The starting design is an antibody Fv modelled against a lipoyl-binding domain-containing protein.

Target sequence: MSEVDFTLPQLAETLTEGTVTRWLKQPGDQVAEGEPLVEVETDKVNNQLESPVAGTLSEIVAPEGGTVPVGALLARLRTEKR

Starting design: VH: QVQLQESGPGLVKPSETLSLTCTVSGFSLTSYIVHWVRQAPGKGLEWLGVILNSGRTFYNTPFTSRLTISVDTSKNQFSLKLSSVTAADTAVYYCARRDSIGRRHWGQGTLVTVSS VL: EIVLTQSPDFQSVTPKEKVTITCRASQSVGTALHWYQQKPDQSPKLLIKHATTLLSGIPSRFSGSGSGTDFTLTINSLEAEDAATYYCQQPISNQRTFGQGTKLEIK

Here is the predicted structure of the unmutated complex.
Amino acid sequence: MSEVDFTLPQLAETLTEGTVTRWLKQPGDQVAEGEPLVEVETDKVNNQLESPVAGTLSEIVAPEGGTVPVGALLARLRTEKR
Amino acid sequence: QVQLQESGPGLVKPSETLSLTCTVSGFSLTSYIVHWVRQAPGKGLEWLGVILNSGRTFYNTPFTSRLTISVDTSKNQFSLKLSSVTAADTAVYYCARRDSIGRRHWGQGTLVTVSS
Amino acid sequence: EIVLTQSPDFQSVTPKEKVTITCRASQSVGTALHWYQQKPDQSPKLLIKHATTLLSGIPSRFSGSGSGTDFTLTINSLEAEDAATYYCQQPISNQRTFGQGTKLEIK
Repeated sequence: MSEVDFTLPQLAETLTEGTVTRWLKQPGDQVAEGEPLVEVETDKVNNQLESPVAGTLSEIVAPEGGTVPVGALLARLRTEKR
Repeated sequence: QVQLQESGPGLVKPSETLSLTCTVSGFSLTSYIVHWVRQAPGKGLEWLGVILNSGRTFYNTPFTSRLTISVDTSKNQFSLKLSSVTAADTAVYYCARRDSIGRRHWGQGTLVTVSS
Repeated sequence: EIVLTQSPDFQSVTPKEKVTITCRASQSVGTALHWYQQKPDQSPKLLIKHATTLLSGIPSRFSGSGSGTDFTLTINSLEAEDAATYYCQQPISNQRTFGQGTKLEIK
């Protein structure tokens, strides 16, 4: 089992931060690769961010309503593969 | 030129509802993430809550039963209502907005005094 | 609730000197830590976002550092106009909090 950091990506060239509006999964939930995990509000657009791996959502680091910079940790995932 | 202006009554009686408006001008309303913050005289800053573009609100825990934050996008206005006020709610009230390039815009603040 | 504790509460400072203000969080906030300046009878002004990012228009004598629980605001060569109260603030929680403030005065 490997732990994977799920971070806020650079969704637009000038984006510096985003606000979590809603988590679609909870710690302990199984997730598929490409499955929507979280909605993040940037400038004026909500984006659904998808899981990069199949596995389990182990920890939410950025709770709903929180604002974090690009590259910041949003959650940790636990995968069966490296 | 971006401006935020808080407005409302300067005096509110105990047990009544404090009602404030934040009017935004000087830019296109492409984001309406607005925070409300207050500062009691001689004291530090206290975060009250936020309304997001989605319309979702988050309130500071002590205020969850008394605080309502809302928006009227047709008027570029944000509202704060705080019910059942006491003298402890006497403060300068600010609204603050983030623009699309990460700058923060604050109103000048409005003093609200709770007194019988 | 994430408590932010600033040090010192108050400091009398001489122009041209280096000034350091610290902020300690009760639990990790990563790099999600802002610094505000507030002059008497004015609204707060954001100086530094996310620990180290200086906002446009803020003098380069201001800098921020730290991550996790320990953060520092530095004014490298104090100017008279820097006399103000400084607040740290964490945005990572939907229960946003400010530090208690650090007041700088000119000797």

All structures and binding outcomes here come from computation, not experiment. Numbering runs sequentially along each chain rather than following an antibody scheme.

The heavy-chain CDR-H2 loop lies across target Thr19, Thr21 and Glu41 and reaches Asp43, Glu64 and Gly65. Heavy-chain Arg98 and Arg104 form salt bridges with target Glu17. Light-chain Lys49 and His50 hydrogen-bond to target Thr16 and Glu17 respectively, while CDR-L3 meets target Gly65 and Thr67. Each candidate is made from and compared with the best design so far, called the reference.

Problem: Heavy-chain serine 31, in CDR-H1, just brushes target Asp43. What does mutating it to glutamate do?

Solution: Predicted binding is weaker, and no reliable pose emerges. The added negative charge may be repelled by target Asp43.

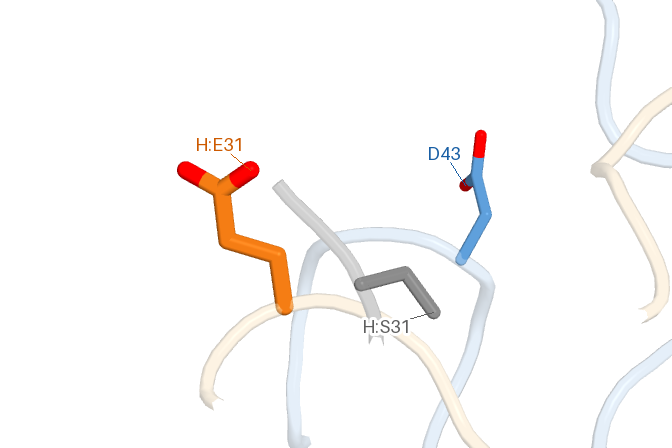
Heavy-chain serine 31 to glutamate near target Asp43, with the old side chain gray, the new one orange and the target blue. Here and below, any dashes link polar atoms that lie close in one sampled model; a bond that most other predictions lack is treated as absent in the text.

Problem: Heavy-chain asparagine 53, in CDR-H2, rests against target Glu41, hydrogen-bonds to it through backbone and side chain, and also bonds to the backbone of target Asp43. How does a mutation to threonine fare?

Solution: This candidate is predicted to bind more weakly, and its placement is uncertain. Threonine is short and branches next to the backbone, so it may fail to reach target Asp43.

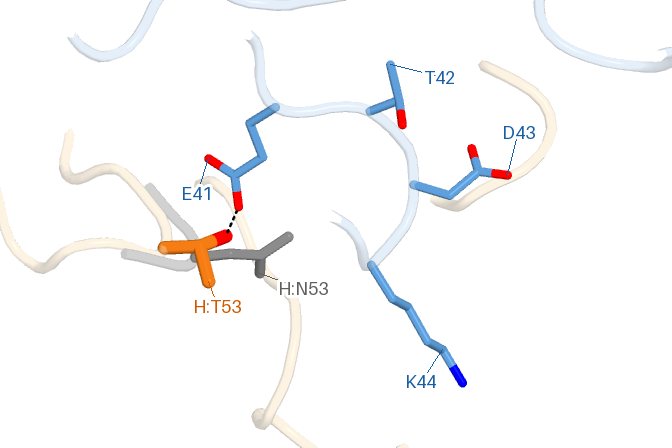
Heavy-chain asparagine 53 to threonine, with target Glu41 through Lys44.

Problem: Light-chain isoleucine 92, in CDR-L3, grazes target Pro63, Gly66, Thr67 and Val68. What follows from changing it to leucine?

Solution: Predicted binding weakens, with no dependable pose to inspect. The two side chains are equally large and similarly hydrophobic, which suggests that shape matters here.

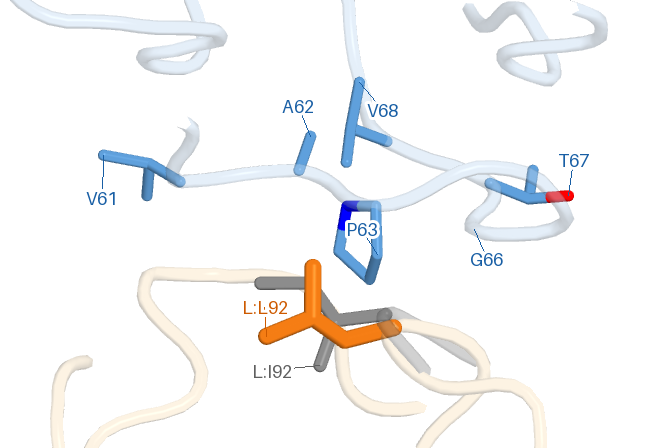
Light-chain isoleucine 92 to leucine, with target Val61 through Pro63 and Gly66 through Val68.

Problem: Heavy-chain leucine 52, in CDR-H2, sits against target Thr19 and Thr21. What if it becomes asparagine?

Solution: Weaker binding is predicted, and the complex cannot be placed with confidence. Leucine can cover the threonines' methyl groups, a job a polar amide probably does less well.

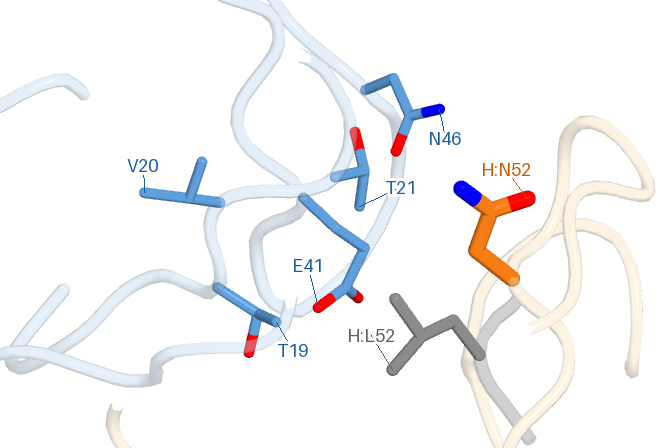
Heavy-chain leucine 52 to asparagine, near target Thr19, Thr21 and Glu41.

Problem: Heavy-chain phenylalanine 58, in CDR-H2, lies over target Glu64 and Gly65. What is the effect of mutating it to arginine?

Solution: Predicted binding is weaker. Arginine could in principle pair with the glutamate, but there is no trustworthy pose to show this. A flat ring may better suit the exposed backbone around a glycine.

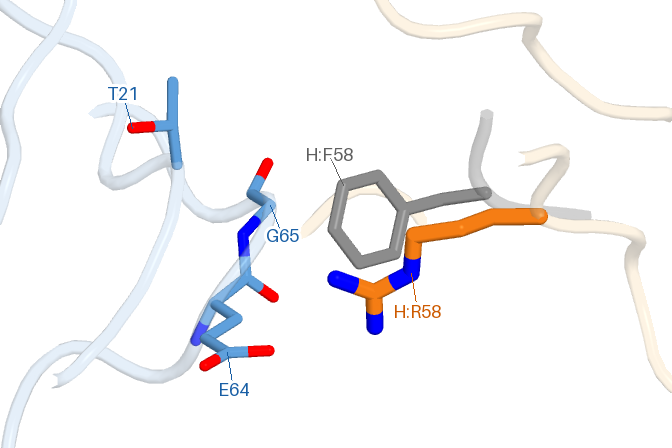
Heavy-chain phenylalanine 58 to arginine, overlaid on the reference pose, with target Thr21, Glu64 and Gly65.

Problem: Light-chain serine 93, in CDR-L3, makes only glancing contact with target Pro63 and Gly66. How does a change to leucine compare?

Solution: The mutation weakens predicted binding and leaves the contacts unresolved. There may be too little room for the larger side chain.

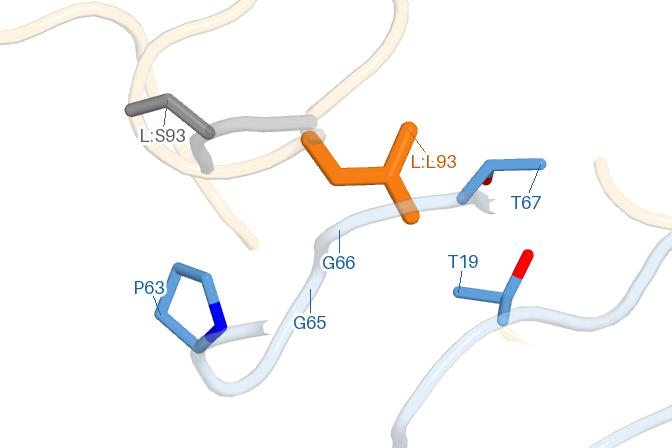
Light-chain serine 93 to leucine, overlaid on the reference pose, near target Pro63, Gly65, Gly66 and Thr67.

Problem: Light-chain arginine 96, in CDR-L3, hydrogen-bonds to target Thr67 and the backbone of target Gly65. What happens on mutation to asparagine?

Solution: Predicted binding is about the same, so the reference stands. The asparagine has no lasting target contact, but light-chain His50, Pro91 and Ile92 gain packing against target Thr16, Thr67 and Val68 respectively. These gains may offset the lost bonds.

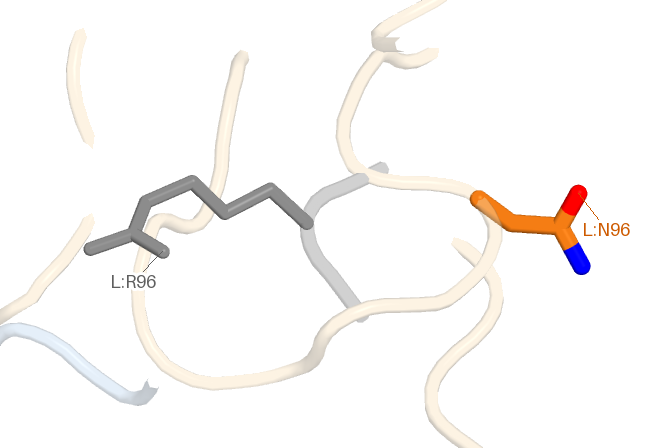
Light-chain arginine 96 to asparagine, with the old binder overlaid on the new pose and no target residue near enough to draw.

Problem: Heavy-chain arginine 56, in CDR-H2, forms a salt bridge with target Glu64 and a hydrogen bond to the backbone of target Thr21. What does changing it to tyrosine do?

Solution: Binding is expected to be weaker, and no convincing pose is found. Tyrosine lacks the charge and flexibility that probably let arginine reach and hold these partners.

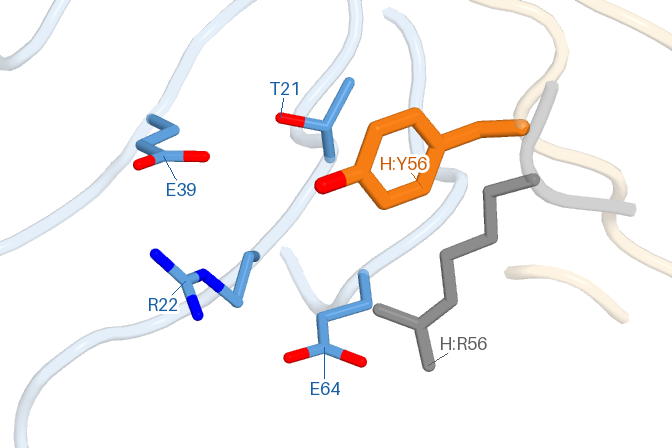
Heavy-chain arginine 56 to tyrosine, with target Thr21, Arg22, Glu39 and Glu64.

Problem: Consider heavy-chain leucine 52 to isoleucine, at the contact with target Thr19 and Thr21. How does this candidate fare?

Solution: Predicted binding is weaker, and the pose is uncertain. Since both a polar replacement and a hydrophobic isomer fall short, the site seems to favor leucine's particular shape.

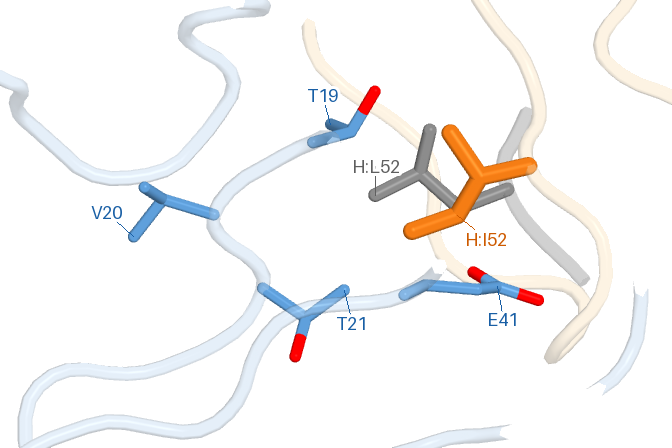
Heavy-chain leucine 52 to isoleucine, with target Thr19, Val20, Thr21 and Glu41.

Problem: Light-chain arginine 96, the hydrogen-bond partner of target Gly65 and Thr67, is mutated to serine. What is the result?

Solution: The prediction is weaker binding, without a settled pose. Losing arginine's bonds cannot be the whole reason, because asparagine is tolerated. Perhaps serine does not support the same compensating packing.

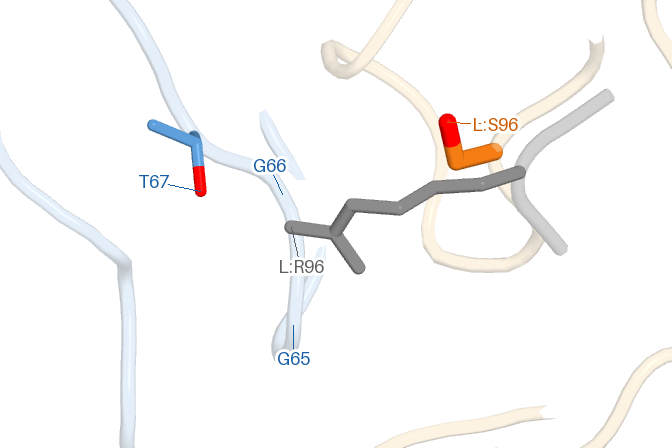
Light-chain arginine 96 to serine, with target Gly65, Gly66 and Thr67.

Problem: Light-chain isoleucine 92 only skims target Pro63 and Gly66 through Val68. What happens when it becomes phenylalanine?

Solution: Predicted binding is much stronger, and this candidate becomes the reference. The ring packs against target Val61, Ala62, Pro63 and Val68. Its reach and broad face probably cover this hydrophobic patch in a way that neither isoleucine nor leucine can.

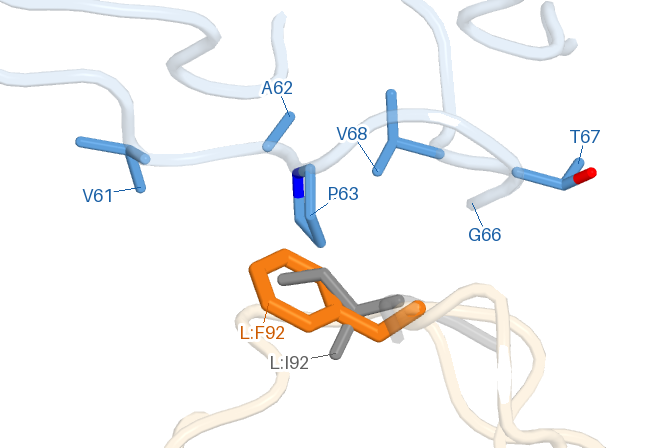
Light-chain isoleucine 92 to phenylalanine, near target Val61, Ala62, Pro63 and Val68.

Problem: Light-chain asparagine 94, in CDR-L3, hydrogen-bonds to the backbone of target Glu64 and rests on target Gly65. What does mutating it to glutamine do?

Solution: Stronger binding is predicted, and the mutation joins light-chain Phe92 in the reference. Glutamine keeps the contact with target Gly65 but loses the hydrogen bond, while heavy-chain Arg56 loses its salt bridge to target Glu64. These contact changes do not explain the gain.

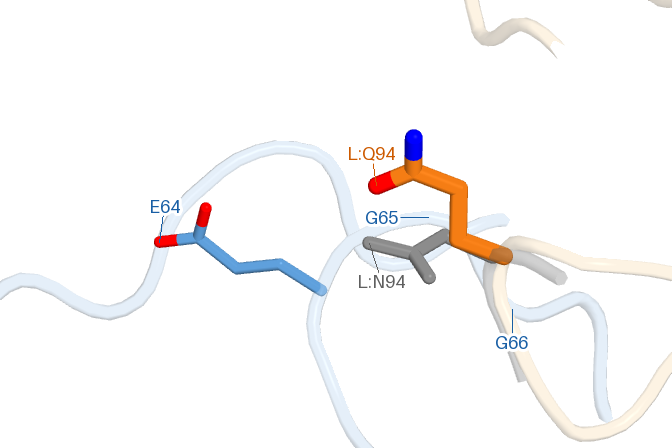
Light-chain asparagine 94 to glutamine, with target Glu64, Gly65 and Gly66.

Problem: Light-chain phenylalanine 92 covers target Val61, Ala62, Pro63 and Val68. With light-chain Gln94 in place, what follows from returning it to isoleucine?

Solution: Predicted binding is much weaker, so phenylalanine stays. Isoleucine packs only against target Val68, which light-chain His50 no longer rests on. Heavy-chain Arg56 regains its salt bridge to target Glu64 and heavy-chain Phe58 its packing there, but these apparently cannot make up for uncovering the hydrophobic patch.

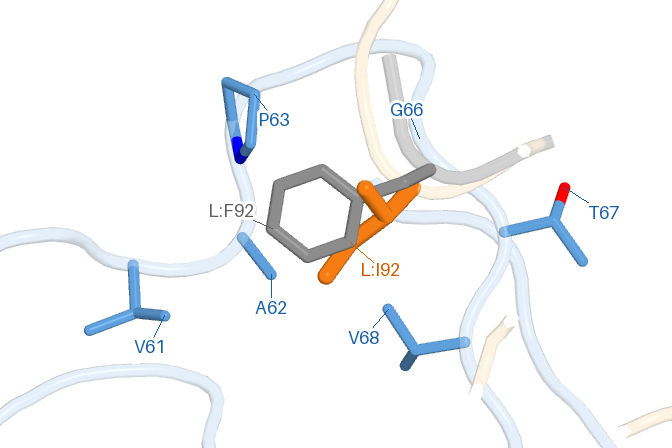
Light-chain phenylalanine 92 to isoleucine, near target Val61, Ala62, Pro63 and Val68.

Problem: Heavy-chain threonine 30, in CDR-H1, scarcely reaches target Lys44. How does a mutation to glutamate compare?

Solution: Predicted binding hardly changes, and the mutation is not kept. Glutamate lies against target Lys44 without a salt bridge, and light-chain Lys49 loses its hydrogen bond to target Thr16. The gain and loss may cancel, or both may matter little.

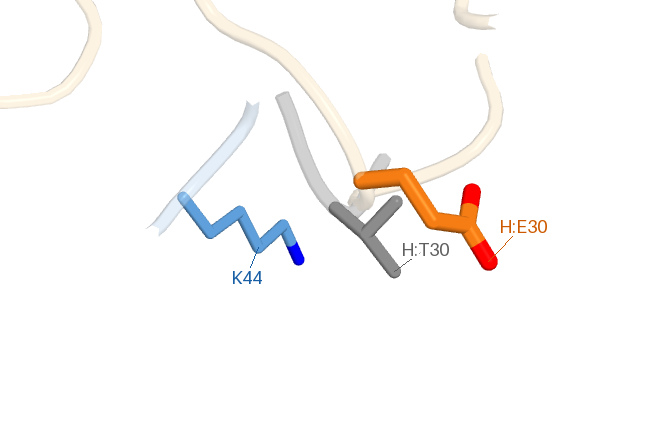
Heavy-chain threonine 30 to glutamate, with target Lys44.

Problem: Light-chain phenylalanine 92, which contacts target Val61 through Pro63 and Val68, is changed to asparagine. What is the effect?

Solution: This candidate has much weaker predicted binding and no reliable pose. A small polar amide is probably a poor substitute for a ring on this nonpolar surface.

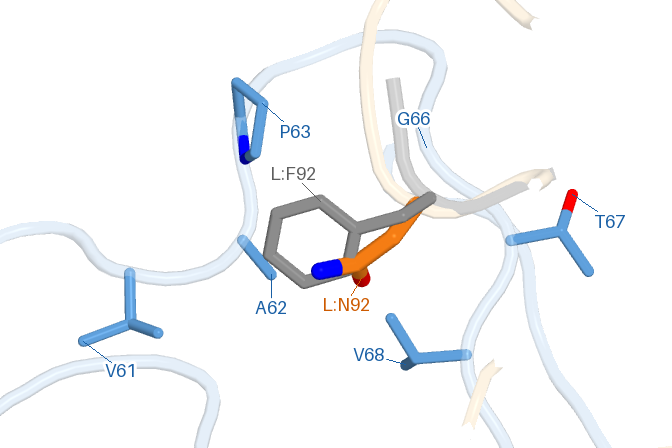
Light-chain phenylalanine 92 to asparagine, near target Val61, Ala62, Pro63 and Val68.

Problem: In the reference, heavy-chain asparagine 53 hydrogen-bonds through its backbone to target Glu41 and also bonds to the backbone of target Asp43. What if it becomes tyrosine?

Solution: Predicted binding is essentially unchanged, and asparagine stays. Tyrosine preserves the bond to target Glu41 and trades the other for packing against target Asp43 and Lys44. Unlike threonine, it may be long enough to replace the contact it removes.

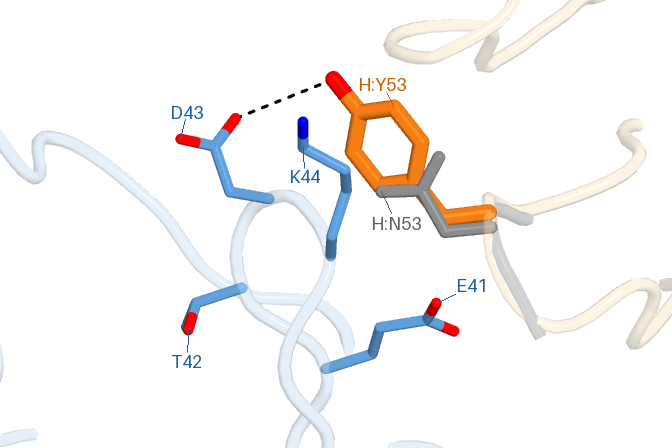
Heavy-chain asparagine 53 to tyrosine, with target Glu41 through Lys44.

The best design overall carries two light-chain mutations, isoleucine 92 to phenylalanine and asparagine 94 to glutamine. Its predicted binding is much stronger than the starting design's, and its modelled interface is moderately confident.

Final design: VH: QVQLQESGPGLVKPSETLSLTCTVSGFSLTSYIVHWVRQAPGKGLEWLGVILNSGRTFYNTPFTSRLTISVDTSKNQFSLKLSSVTAADTAVYYCARRDSIGRRHWGQGTLVTVSS VL: EIVLTQSPDFQSVTPKEKVTITCRASQSVGTALHWYQQKPDQSPKLLIKHATTLLSGIPSRFSGSGSGTDFTLTINSLEAEDAATYYCQQPFSQQRTFGQGTKLEIK

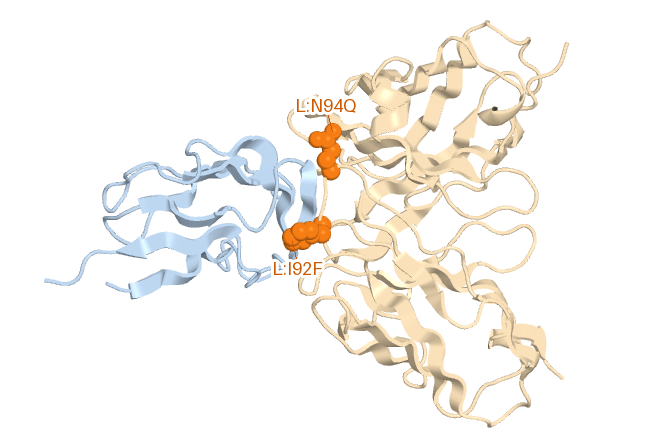
The final complex, with the target pale blue, the binder pale orange and the mutated side chains as orange spheres.

Against this target, the predictions most clearly favor an aromatic ring at light-chain 92, covering target Val61, Ala62, Pro63 and Val68. Isoleucine, leucine and asparagine all fall short of phenylalanine. Nearby, they favor glutamine at light-chain 94 and serine over bulky leucine at light-chain 93. Light-chain 96 accepts arginine or asparagine better than serine.

On the heavy chain, the predictions favor leucine at 52 against target Thr19, arginine at 56 by target Thr21, and phenylalanine at 58 over target Gly65. Heavy-chain 53 takes asparagine or tyrosine, both keeping the backbone bond to target Glu41. Heavy-chain Arg98 and light-chain His50 still engage target Glu17, though no candidate tests their importance.

The predictions argue against side chains that branch next to the backbone at heavy-chain 52 and 53, and against glutamate at heavy-chain 31 beside target Asp43. Adding an opposite charge near target Glu64 or Lys44 brings no predicted benefit, whereas covering the hydrophobic patch brings the largest.